# Editing an antibody against a VOC domain-containing protein

The target is a VOC domain-containing protein, and the binder is an antibody Fv.

Target sequence: MHQHGKINYVEFPARDLIATKSFFSEAFGWTFTDYGPDYTAFSDEGLDGGFYRADMHSEPSKGAALIVFYSESLEQTEINVRQTGGKIVQAIFDFPGGRRFHFVEPSGNEFAVWSDK

Starting design: VH: QVQLVQSGGGVVQPRRSLRLSCAASGFTFSDSAMHWVRQAPGKGLEWVAVISFDGSYKYYADSVKGRFTVSRDNSKNTLYLQMNSLRAEDTSVYYCARAPPFPGYHFPFGPGPDTWGQGTLVTVSS VL: QPVLTQPPSASGSPGQRVTISCSGSSSSYENSPVNWYQQLPGTAPKLLIYSNNKRPSGVPDRFSGSKSGTSASLAISGLQSEDEAVYYCAAYDSSGSSILVFGGGTKLTVL

The site comprises strand residues E11, Y39 and Y52, together with loop residues Y9 and F32 through P37. Binder residues carry the prefix H: (heavy chain) or L: (light chain) and are numbered sequentially along each chain. Target residues have no prefix.

Every structure and binding outcome here is computed from models, not measured. Each mutant is made from and compared with the parent, the best design so far.

## Mutant 1

H:F107 packs against Y35 and Y39, L:Y92 against Y35, and L:N31 against D34, with which it shares a backbone hydrogen bond. H:G55 has no stable contact. What follows from H:G55E, H:F107P, L:N31K and L:Y92W?

Result: The mutant comes out behind in the prediction. H:P107 loses both tyrosines, a plausible cost, while H:E55 stays unengaged. L:W92 still meets Y35, L:K31 keeps the backbone bond but packs against F32, and H:Y59 gains a hydrogen bond to D38.

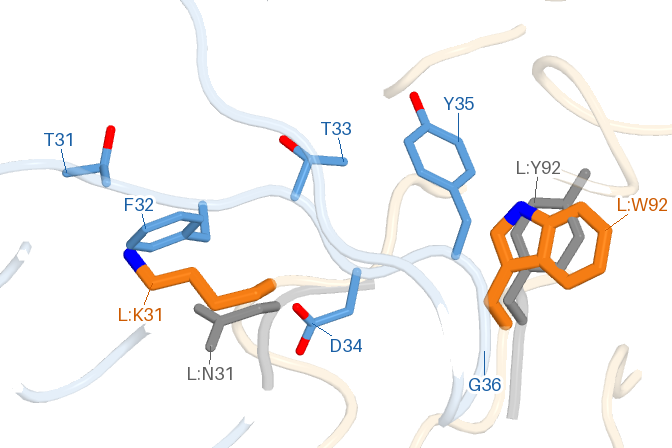
L:N31K and L:Y92W beside target residues T31 to G36, with old side chains gray, new ones orange and the target blue. Here and below, any dashes link polar atoms that lie close in one sampled model; some don't hold up in repeat predictions, and the text doesn't count them.

## Mutant 2

H:F102 and H:F107 both rest against Y35 and Y39. How do H:F102N and H:F107H fare together?

Result: The prediction is essentially unchanged, and the parent stays. H:H107 keeps both tyrosines, suggesting that another flat ring can serve here. H:N102 loses its contacts and L:N31 stops packing against D34, though L:I99 picks up P37, perhaps compensating.

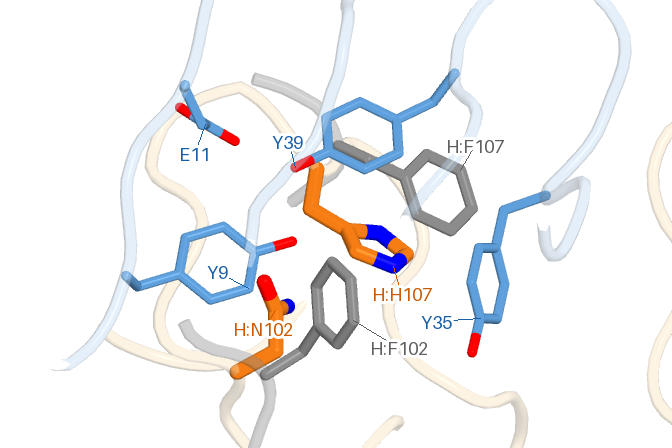
H:F107H and H:F102N with target Y9, E11, Y35 and Y39.

## Mutant 3

H:H106 hydrogen-bonds to E11 through backbone and side chain, and packs against E11 and Y52. H:P103 touches Y9, L:Y92 touches Y35, and H:G110 has no lasting contact. What do H:P103V, H:H106G, H:G110R and L:Y92N do?

Result: The predicted loss is large, and the complex cannot be placed reliably. Glycine removes the side chain that holds E11, a likely contributor, but the edits cannot be separated.

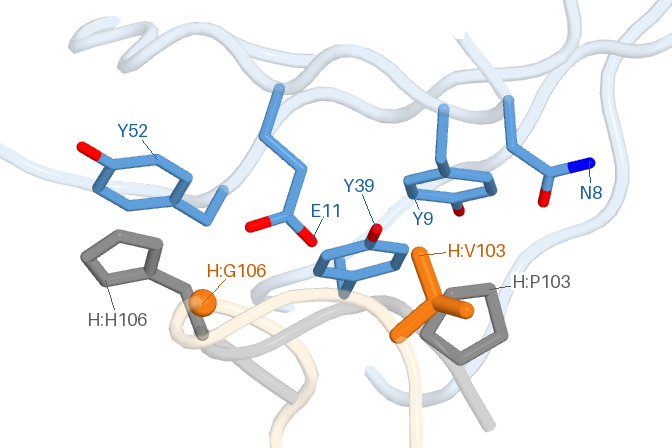
H:H106G and H:P103V with target N8, Y9, E11, Y39 and Y52.

## Mutant 4

L:P33 lies against T33 and Y35, and L:S94 against G36. Neither H:D114 nor L:S98 holds the target. What is the effect of H:D114G, L:P33A, L:S94A and L:S98M?

Result: The mutant ranks higher and becomes the parent. L:A33 keeps Y35 and forms a backbone hydrogen bond with D34, while L:S51 gains a hydrogen bond to Y35. Unlike proline, alanine has a backbone NH to donate, which may explain the gain, though no edit is tested alone. L:A94 only grazes P37, and H:G114 and L:M98 make no stable contact.

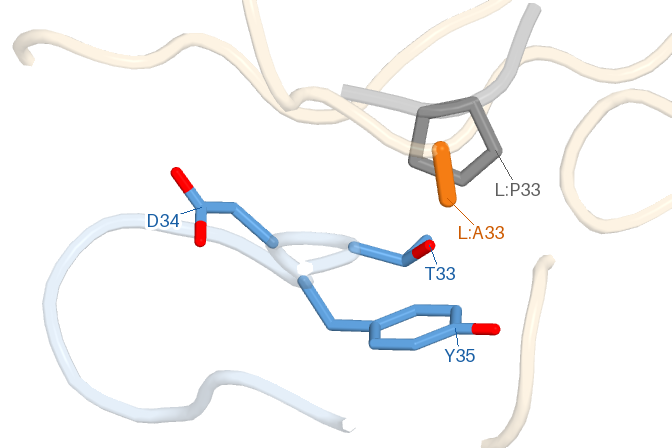
L:P33A beside target T33, D34 and Y35.

## Mutant 5

H:F102 contacts Y35 and Y39, H:P103 contacts Y9, and L:A94 and L:G96 just brush P37. Where do H:F102I, H:P103L, L:A94H and L:G96S leave the design?

Result: It falls far behind in the prediction. H:I102 loses both tyrosines, H:L103 keeps Y9, L:H94 packs against and hydrogen-bonds to D34, and L:S96 still brushes P37. Mutant 2 tolerated losing the H:F102 contacts, so the cause may lie elsewhere, perhaps in losing proline's restraint on the loop.

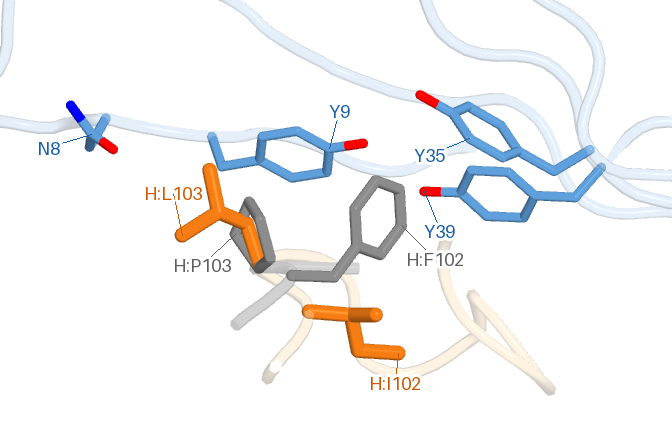
H:P103L and H:F102I with target N8, Y9, Y35 and Y39.

## Mutant 6

L:D93 lightly touches G36 and P37, and L:G96 skims P37. What happens with L:D93W and L:G96K?

Result: The mutant ranks level with the parent, which is kept. Neither larger side chain settles on the target, so these glancing contacts probably contribute little.

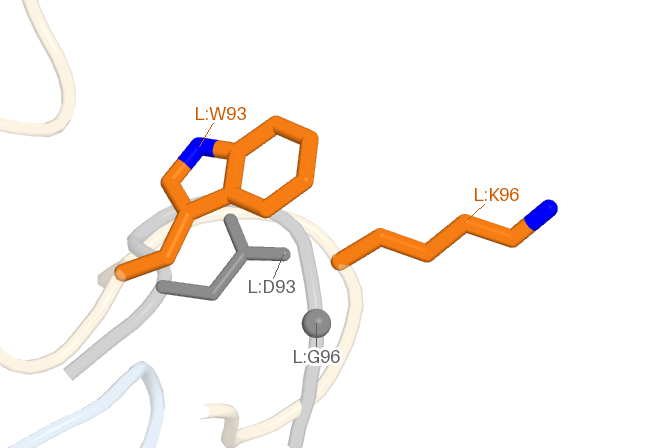
L:D93W and L:G96K, with no target residue near enough to draw.

## Mutant 7

H:F107 sits against Y35 and Y39, while L:S32 hardly reaches D34. How does the complex respond to H:F107I and L:S32K?

Result: The pair is predicted to destabilize it. Yet L:K32 forms a salt bridge with D34, H:I107 keeps both tyrosines, H:F102 adds Y9 and H:P111 adds Y35. The contacts alone do not explain the loss. A branched side chain may fit the tyrosine faces less well than a ring.

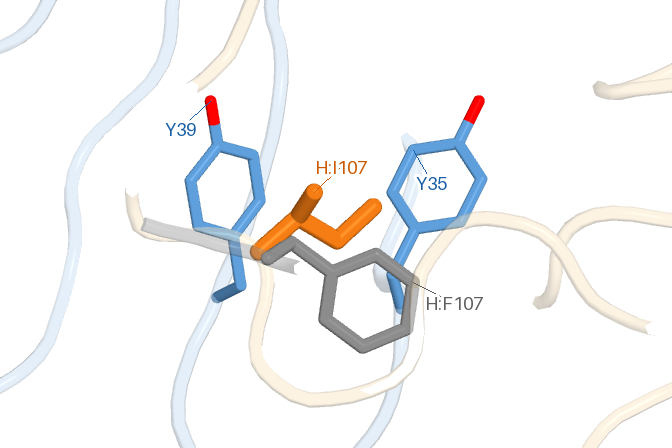
H:F107I beside target Y35 and Y39.

## Mutant 8

L:A33 shares a backbone bond with D34, and both it and L:Y92 pack against Y35. What comes of L:A33N and L:Y92T?

Result: This mutant ranks far lower. L:N33 contacts only T33, the L:S51 bond to Y35 disappears, and H:H106 stops packing against E11. L:T92 still touches Y35 and L:A94 gains D34, but the light chain's fit around this loop appears disturbed.

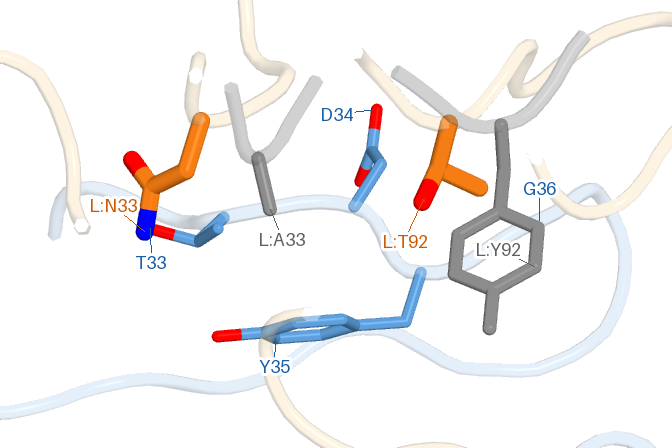
L:A33N and L:Y92T with target T33, D34, Y35 and G36.

## Mutant 9

H:Y105 hydrogen-bonds to E11 through its backbone, and L:E30 has no persistent contact. How do H:Y105F and L:E30A compare with the parent?

Result: They bring a predicted gain and are carried forward. H:F105 keeps the backbone bond, which needs no hydroxyl, and L:A30 remains unengaged. No new contact explains the gain, though removing a negative charge may suit a site bearing E11 and D34.

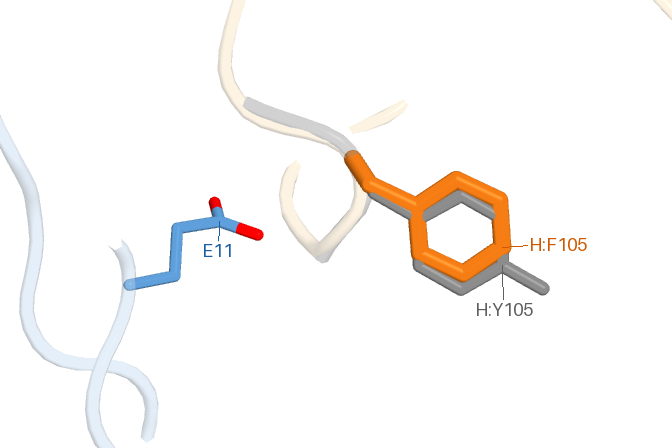
H:Y105F beside target E11.

## Mutant 10

H:A33 in CDR-H1 and H:Y57 in CDR-H2 make no stable contact with the target. What do H:A33G and H:Y57K change?

Result: The mutant comes out ahead in the prediction and is the new parent. Neither new residue engages the target, so any explanation is indirect, perhaps altered loop packing or added positive charge.

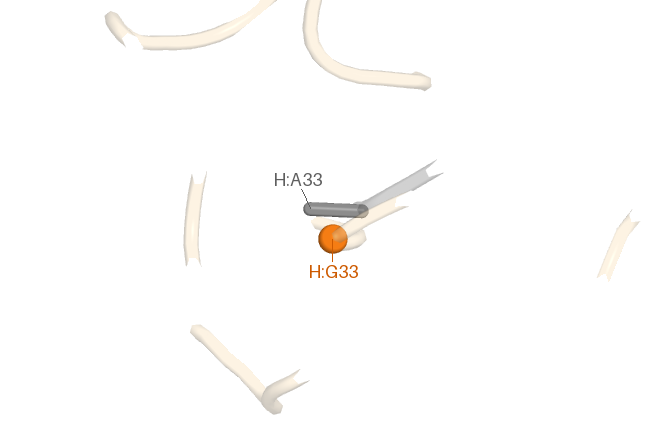
H:A33G, with no target residue close enough to show.

## Mutant 11

H:G104 lies in faint contact with Y9, E11 and Y39. L:N31 packs against D34 and bonds to its backbone. How do H:G104S and L:N31K perform?

Result: A predicted loss follows. L:K31 preserves the D34 contacts, and H:S104 packs against Y39 and hydrogen-bonds to E11. However, H:F105 and H:H106 lose their hydrogen bonds to E11, so serine seems to displace a better arrangement.

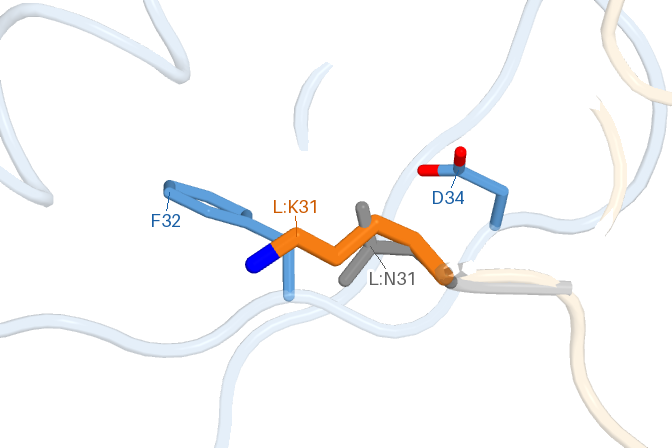
L:N31K beside target F32 and D34.

## Mutant 12

H:P103 rests on Y9, and H:F107 on Y35 and Y39. What is expected from H:P103Y and H:F107L?

Result: The edits are predicted to destabilize the complex greatly. The contacts do not show why: H:Y103 keeps Y9 and adds packing and a hydrogen bond with target histidine H2, H:L107 keeps both tyrosines, and H:P111 reaches Y35. Proline's rigidity or phenylalanine's flat shape may matter more than added contact.

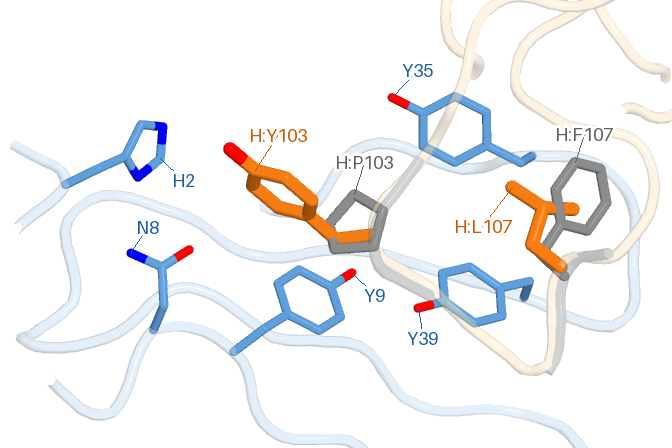
H:F107L and H:P103Y with target H2, N8, Y9, Y35 and Y39.

## Mutant 13

H:H106 hydrogen-bonds to E11 and packs against E11, Y39 and Y52. L:S51 hydrogen-bonds to Y35, L:Y92 packs against it, and L:S32 grazes D34. What follows from H:H106L, L:S32K, L:S51W and L:Y92T?

Result: The mutant ranks far lower, with no trustworthy binding geometry. Leucine's side chain cannot hydrogen-bond to E11, and tryptophan may crowd Y35, but neither can be singled out.

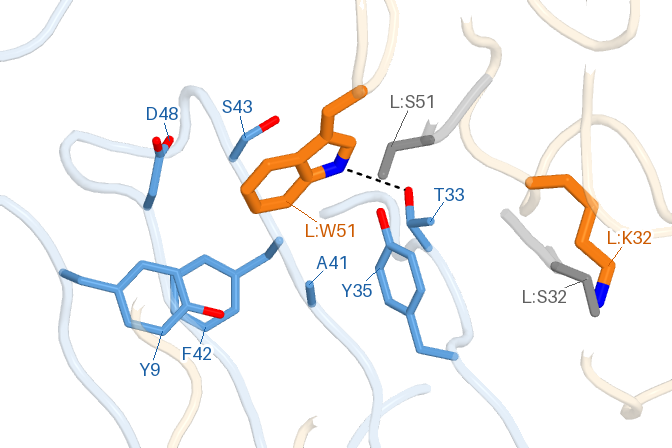
L:S51W and L:S32K among target residues including Y9, T33, Y35 and F42.

## Mutant 14

H:F105 makes a backbone bond to E11, and L:Y92 lies against Y35. What do H:F105Y and L:Y92I do?

Result: The mutant trails the parent in the prediction, although both contacts persist. Isoleucine may cover Y35 less well than tyrosine, or restoring H:Y105 may undo part of the gain in mutant 9.

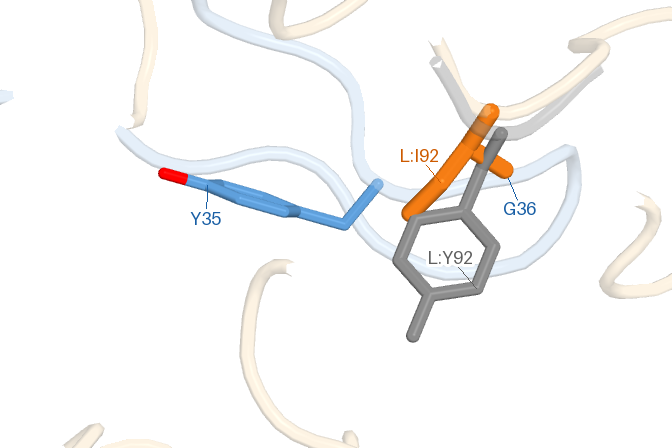
L:Y92I beside target Y35 and G36.

## Mutant 15

H:F102 packs against Y35 and Y39, while L:N31 holds D34 by packing and a backbone bond. How do H:F102L and L:N31L fare?

Result: There is a large predicted loss. H:L102 keeps only Y35, and L:L31 leaves the target. Given the tolerance of H:N102 in mutant 2, losing the backbone pairing with D34 is the likelier cause.

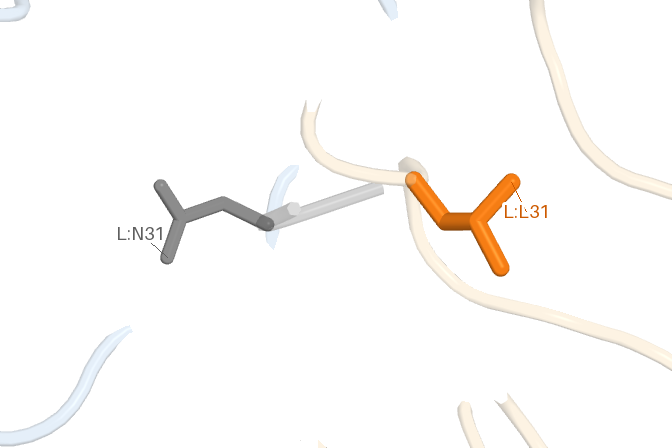
L:N31L with the old binder laid onto the new pose, and no target residue near enough to draw.

## What the target wants

The best design is mutant 10, which ranks far higher than the start and has a confidently predicted interface. It carries H:A33G, H:Y57K, H:Y105F, H:D114G, L:E30A, L:P33A, L:S94A and L:S98M, and in its model L:M98 packs against P37.

Final design: VH: QVQLVQSGGGVVQPRRSLRLSCAASGFTFSDSGMHWVRQAPGKGLEWVAVISFDGSKKYYADSVKGRFTVSRDNSKNTLYLQMNSLRAEDTSVYYCARAPPFPGFHFPFGPGPGTWGQGTLVTVSS VL: QPVLTQPPSASGSPGQRVTISCSGSSSSYANSAVNWYQQLPGTAPKLLIYSNNKRPSGVPDRFSGSKSGTSASLAISGLQSEDEAVYYCAAYDASGSMILVFGGGTKLTVL

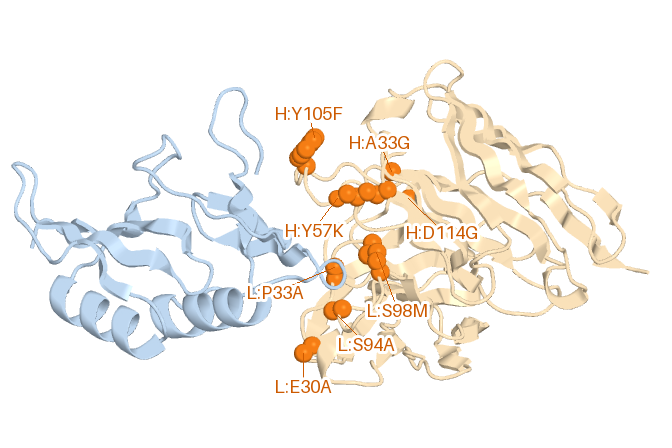
The whole final complex, with the target pale blue, the binder pale orange and side chains that differ from the start as orange spheres.

Because edits come in groups, individual preferences are inferred. At E11, the predictions favor hydrogen bonds from the backbones of H:F105 and H:H106 and from the histidine side chain, which also packs against Y39 and Y52. They favor keeping H:G104 small and H:P103 rigid against Y9.

Around Y35 and Y39, they favor a flat ring at H:107, either phenylalanine or histidine. H:F102 shares this surface but appears less essential. Y35 also suits L:Y92 and the small hydrogen-bonding L:S51, while D34 suits backbone pairing with L:N31 and L:A33.

The predictions argue against aliphatic replacements for the interface rings, and against new hydrogen bonds that displace those at E11. Greater net positive charge accompanies every gain, but no mutant with lysine beside D34, at L:31 or L:32, comes out ahead.